The target was a putative transcriptional regulator containing CBS domains, from Thermotogales.

Target sequence: MQNLKVKDFMTYDLTFVFENDTVEEVIEILNKTGLSGLCVVDTDLKVVGFVSEDDIIKACLPSYFNLLQTAAFLPDTNLFIKNLKNIAKEPIGKYATKPVFTVKPNDTLLYVSDMIMRKGYRIIPVVDVNNVLLGYVTRAAILQSAINIEIPGEV

Starting minibinder sequence: SRDAEIMRELGEEVIEENNLPEEDAKKLRSLIEKLLNAETEVERHYYSARLMVFLHGVKDSAKTEEAYQAVLNLVYFVVEWFASQ

Backbone model:
């Protein structure tokens, strides 16, 4: 069986953000790319963090939210909107996850698929040996590329 | 193409609204042309990344809301254009 590599299934998408980009700028980039998260990079394009839609949403929820036992204590929509507007101009770096799990182009796709399944990653950045962002691996990209691969000896 | 014309126009708006020195204006125009003329995914990724780093620097130095917004208009256009490739 062919030893499939990340470089064969990765998306060569270099959409990223800088630590001092604002939350609202990042929301616009997420919207335009359709990605669920973006790498945060420094000016040498080295990955220094990762930010997801979930990270931004969680920043707008009260800290007690995951302790709620009944709907009677759920925050109303106006509180969420107010909180989002309050952080809109803040640097995205405050909400980024660190350290970032990344993979390299020559990592095996089985390794990456194992990490996706066990750790629940939806998107994993692909970097070179200098930690410079090259692209992403997503569950959809793995599946779409794999379905098109011919198995040797079959028609 | 129409996307190429729009990208060039947005680049000129960045130059005008930020009063970029001629050296920086030439660099921005060169990056845009290299991106538009890229023949491979690797080249498109490379020139997009360099363009974004350049525009980040211009955005950080922008002195007016118009100068800042001109940079964002080009950033958002390039992001959307790249996603459609």
């Amino acid at each position: 069986m062919q030893n499939l590599k990340v470089k064969d299934f990765m998306t060569y998408d270099l959409t990223f953000v800088f630590e001092n980009d604002t939350v609202e700028e990042v929301i616009e980039i997420l919207n335009k790319t359709g990605l669920s998260g973006l790498c945060v990079v420094d000016t040498d394009l080295k990955v220094v963090g990762f930010v997801s839609e979930d990270d931004i949403i969680k920043a707008c929820l009260p800290s007690y939210f995951n302790l709620l036992q009944t709907a009677a204590f759920l925050p109303d929509t106006n509180l969420f909107i107010k909180n989002l507007k309050n952080i809109a101009k803040e640097p995205i770096g405050k909400y980024a996850t660190k350290p970032v799990f990344t993979v390299k182009p020559n990592d095996t796709l089985l390794y990456v698929s194992d990490m996706i399944m066990r750790k629940g990653y939806r998107i994993i950045p692909v970097v070179d040996v200098n930690n410079v962002l090259l692209g992403y691996v997503t569950r959809a990209a793995i599946l779409q590329s794999a379905i098109n691969i011919e198995i040797p000896g079959e028609v | 193409s129409r996307d190429a014309e729009i990208m060039r126009e947005l680049g000129e708006e960045v130059i005008e609204e930020n009063n970029l020195p001629e050296e920086d204006a030439k660099k921005l125009r060169s990056l845009i042309e290299k991106l538009l003329n890229a023949e491979t995914e690797v080249e498109r990724h490379y020139y997009s990344a360099r363009l974004m780093v350049f525009l980040h620097g211009v955005k950080d130095s922008a002195k007016t809301e118009e100068a800042y917004q001109a940079v964002l208009n080009l950033v958002y256009f390039v992001v959307e254009w790249f996603a459609s490739q």

All structures and binding outcomes described here were computational predictions, and none was measured.

Introduced into the starting design, K26E and D60E improved predicted binding. Binder position 26, on helix 2, made no stable target contact as either residue. On helix 3, the longer E60 kept the hydrogen bond that D60 had made to target N20. The contacts did not explain the gain, and both substitutions were carried forward in the working design.

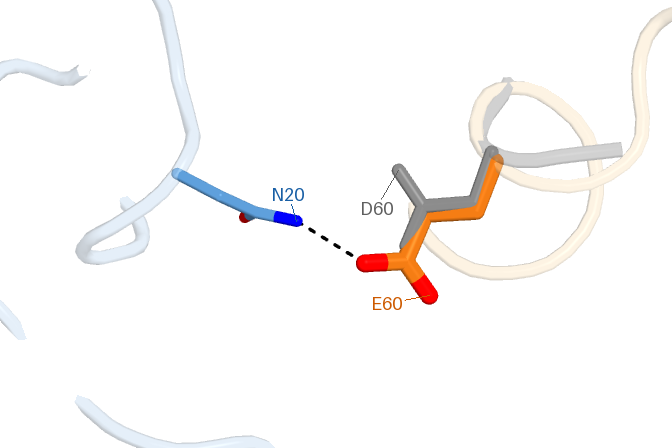
D60E beside target N20, with the old side chain in gray, the new one in orange and the target in blue. In every panel, a dashed line is a polar contact in that particular model; only those that persist from model to model count as bonds in the text.

The model estimated that E41V with H56R, both on helix 3, greatly diminished binding. Binder E41 had rested against target Y12, while H56 had lain against target F18 and hydrogen-bonded to N20. The variant could not be placed reliably and was discarded. Arginine may have fitted poorly where a compact ring had sat, although its effect was not isolated.

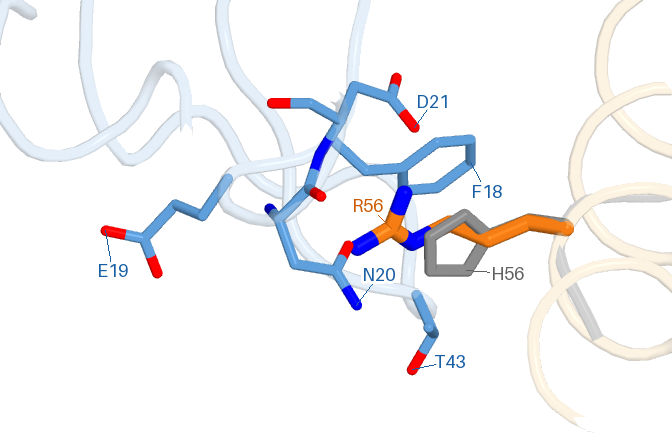
H56R overlaid on the earlier pose, with target F18, E19, N20, D21 and T43.

With E60H and Y68D, the binder was predicted to hold the target far less firmly. Binder E60 had hydrogen-bonded to target N20, and Y68, on helix 4, to target E25. No dependable binding mode emerged, and neither substitution was kept. A short, negative aspartate would plausibly both lose the tyrosine's bond and repel target E25.

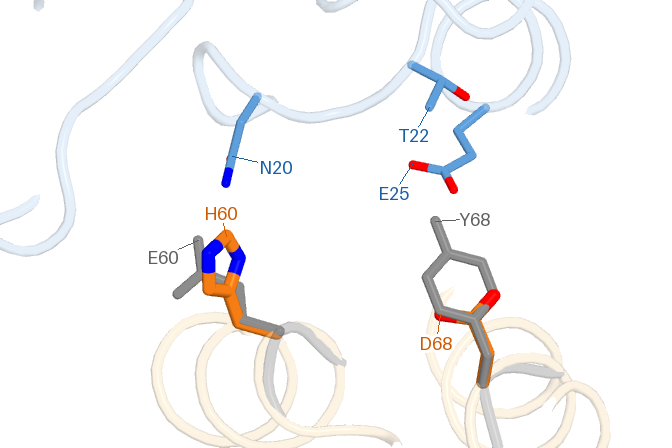
E60H and Y68D overlaid on the earlier pose, with target N20, T22 and E25.

Swapped into the working design, A49W and V79I impaired modelled binding. On helix 3, A49 had touched target F16, and tryptophan reached target L14 and L45 as well. On helix 4, position 79 exchanged target T15 for I29. The wider hydrophobic contact gave no clear reason for the decline, and the pair was dropped.

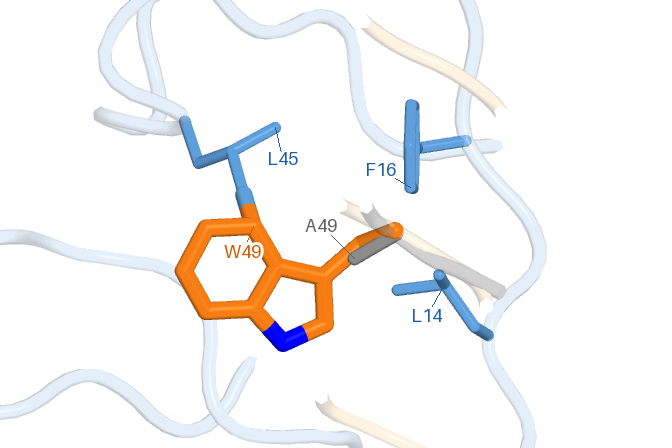
A49W with target L14, F16 and L45.

By the model's estimate, K59T with E80D sharply reduced binding. Binder K59, on helix 3, had formed salt bridges with target D21 and E25, and E80, on helix 4, had paired with target K32. The variant lacked a credible bound structure and was set aside. Aspartate preserved the charge at position 80, so the loss of lysine's positive charge seemed the likelier cause.

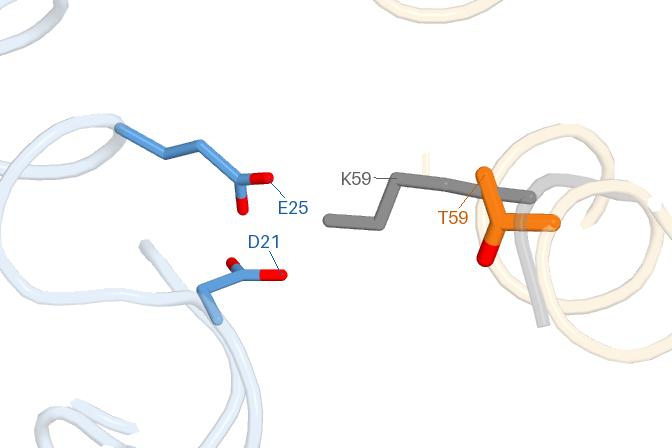
K59T overlaid on the earlier pose, with target D21 and E25.

With H45F and K59A, the binder was expected to grip the target much less firmly. Binder H45, on helix 3, had contacted target L14 and hydrogen-bonded to the backbone of target Y12. Phenylalanine could not supply that bond, nor could alanine replace the salt bridges of K59. Either loss may have contributed, but the variant's placement was too uncertain to tell, and it was not retained.

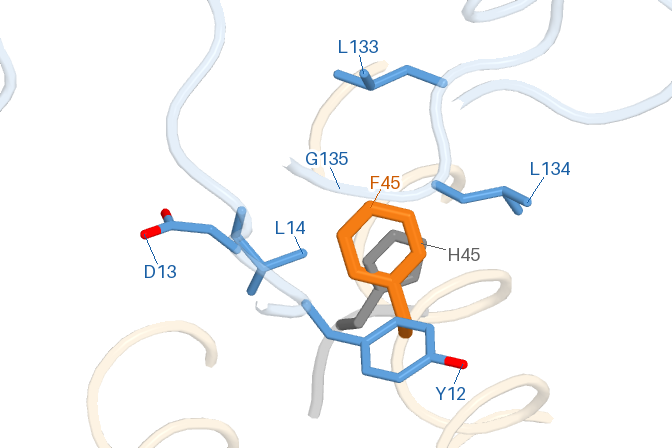
H45F with target Y12, D13, L14, L133, L134 and G135.

Placed in the working design, E41I and H45A left predicted binding about the same. Binder I41 still met target Y12, and A45 still met target L14, though without histidine's backbone hydrogen bond. Elsewhere, binder Y68 settled against target E25, and binder V53 lost target F18. The hydrogen bond from position 45 thus appeared dispensable in this pairing, but the variant was not adopted.

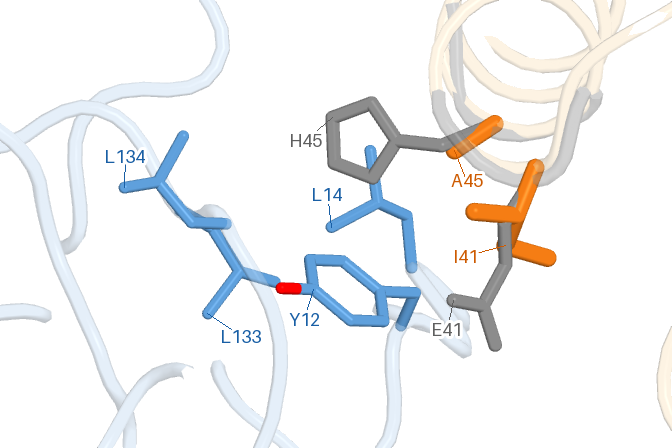
H45A and E41I with target Y12, L14, L133 and L134.

The model indicated that H45Y with M52V, both on helix 3, diminished binding. Binder Y45 spread across target Y12, D13, L14, L133 and L134, bonding to the backbone of L133 instead of Y12, while binder V52 stayed against target F16. Helix 3 contacts rearranged, with A49 moving from target F16 to L45, and on helix 4, L72 and Y76 lost target E25 and E28, respectively. These losses may have outweighed the added contacts, and the pair was discarded.

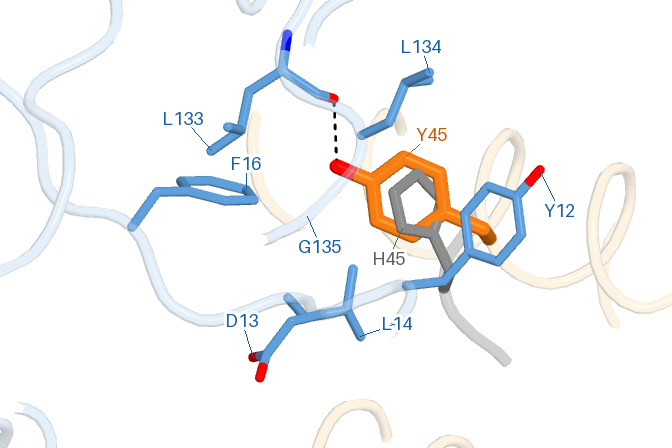
H45Y with target Y12, D13, L14, F16, L133, L134 and G135.

Carrying V53T and H56Y on helix 3, the binder had a far weaker computed hold on the target. Binder V53 had sat against target F18 and L45, and binder H56 had engaged target F18 and N20. No trustworthy arrangement was found, and neither substitution was kept. A hydroxyl on this hydrophobic patch, or a larger ring beside it, could have spoiled the fit.

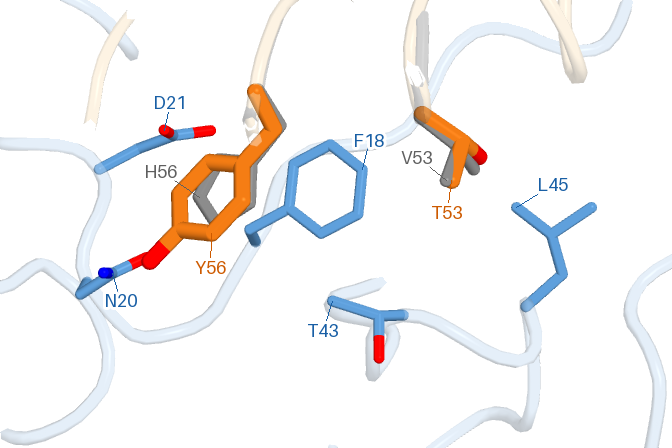
H56Y and V53T overlaid on the earlier pose, with target F18, N20, D21, T43 and L45.

Added to the working design, V42R and A49R did not appreciably alter modelled binding. Position 42, on helix 3, had no lasting target contact before or after. Binder R49 kept target F16, reached L14 and L45, and hydrogen-bonded to the backbone of target L133. Binder E41 and F82, however, lost target Y12 and D13, respectively, perhaps offsetting those gains. The working design was unchanged.

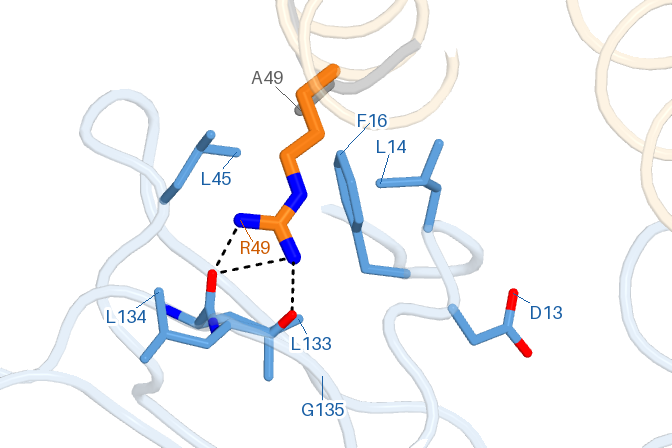
A49R with target D13, L14, F16, L45, L133, L134 and G135.

The model estimated that M52R with E80D boosted binding. Binder R52 lay against target F16 as methionine had, and added a hydrogen bond to its backbone. Binder D80 still touched target K32 but no longer formed a salt bridge. Binder Y68 also gained packing against target E25, while binder E41 lost target Y12. Arginine, with a nonpolar stem and a hydrogen-bonding tip, was a plausible source of the gain, though it was not tested alone. Both substitutions entered the working design.

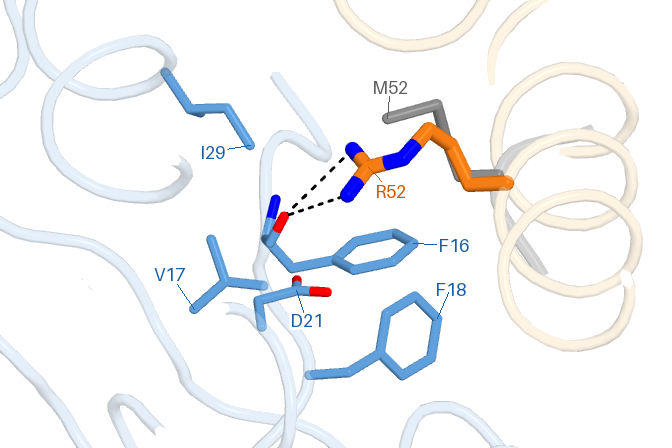
M52R with target F16, V17, F18, D21 and I29.

With K59A and V79M, the binder was predicted to hold the target far more loosely. Binder V79 had only grazed target T15, I29, K32 and T33, whereas K59 had bridged target D21 and E25. As in the earlier variants lacking this lysine, no reliable complex resulted, which pointed again to the lost charge without excluding an effect of methionine. The pair was dropped.

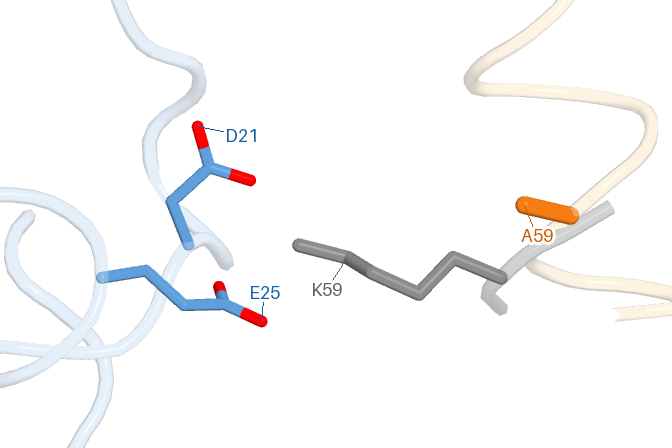
K59A with target D21 and E25.

Swapped into the working design, H45W and V79H severely impaired computed binding. Binder W45 kept target Y12 and L14, lost D13 and reached L133 and L134, its backbone hydrogen-bond partner changing from Y12 to L134. Binder H79 pressed against target T15 and I29, which valine had only brushed. The contacts offered no clear explanation, although tryptophan's bulk or a polar ring against target I29 may have been costly. Neither was retained.

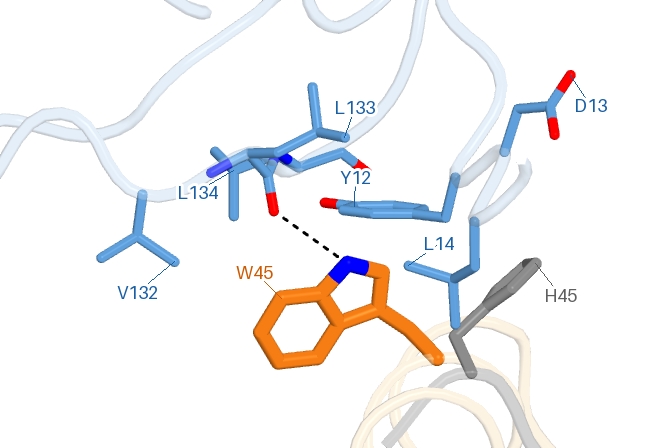
H45W with target Y12, D13, L14, V132, L133 and L134.

According to the model, K59L with D80E greatly weakened binding. The binder shifted on the target, leaving neither new residue with a stable contact, and binder A49 and Y68 lost their packing against target F16 and E25, respectively. Because E80 had been tolerated in earlier working designs, removal of the K59 salt bridges was the more probable cause. The variant was set aside.

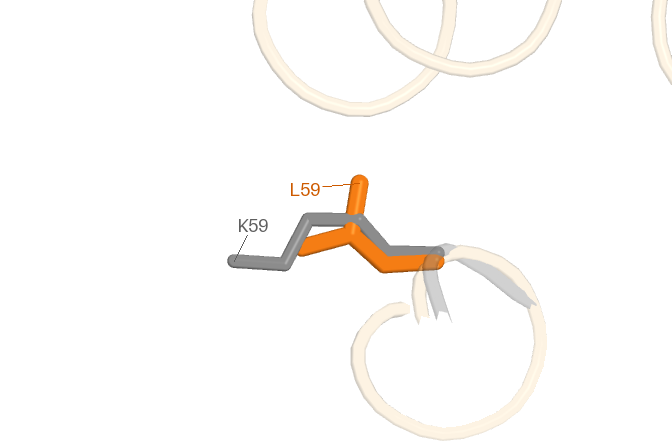
K59L, with the old binder overlaid on the new pose.

With V42I and E60T, the binder was expected to hold the target about as firmly as before. Position 42 again had no persistent target contact, and threonine gave up the faint contact between binder E60 and target N20. Position 60 seemed to contribute little in this background, and neither substitution was adopted.

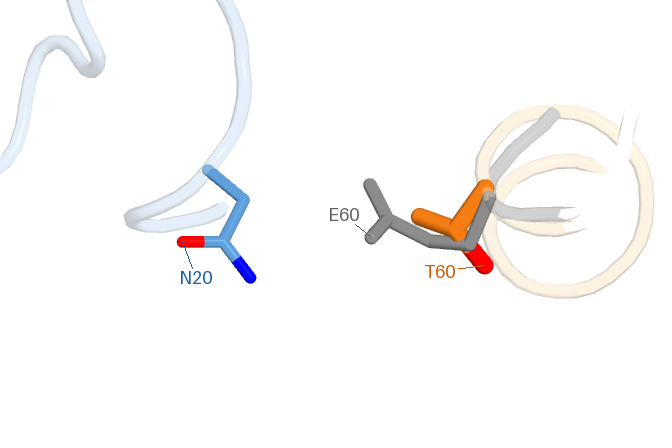
E60T with target N20.

Introduced into the working design, L35F and E60T made little difference to predicted binding. Position 35, on helix 2, engaged the target steadily as neither residue, and T60 skimmed target N20 much as glutamate had. Binder V79 came to rest against target K32 without evident benefit, and the pair was not carried forward.

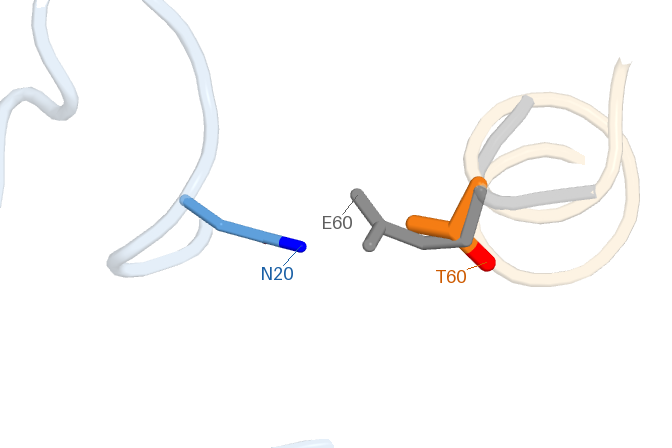
E60T shown beside target N20.

The best design overall combined K26E, M52R, D60E and E80D. It had a confidently modelled interface and was predicted to bind far better than the start.

Final sequence: SRDAEIMRELGEEVIEENNLPEEDAEKLRSLIEKLLNAETEVERHYYSARLRVFLHGVKESAKTEEAYQAVLNLVYFVVDWFASQ

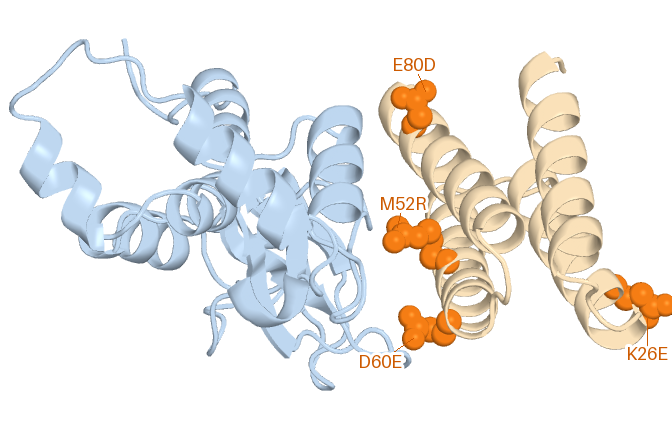
The final complex, with the target in pale blue, the binder in pale orange and side chains differing from the start as orange spheres.

Taken together, the predictions favored a binder that met the target's loops and a nearby helix with helices 3 and 4. The most consistent preference was for lysine at binder position 59, opposite the acidic target residues D21 and E25: every variant replacing it fared far worse, although each carried a second substitution. Around target F16, F18 and L45, the favored side chains were a small A49, a nonpolar V53, a compact H56 and an R52 able both to pack and to bond to the backbone. On helix 4, Y68 hydrogen-bonded to target E25, L72 lay against the same residue, and aromatic Y76 covered target E28, I29 and K32. A salt bridge from position 80 appeared unnecessary.

The predictions disfavored variants with phenylalanine, tyrosine or tryptophan at binder position 45, where histidine or alanine was tolerated, as well as those with an acid at 68 or a residue larger than valine at 79, all on the evidence of paired substitutions. Positions 35 and 42 were permissive, and position 60 accepted threonine. Enlarging a side chain to reach more of the target was not in itself enough to improve predicted binding.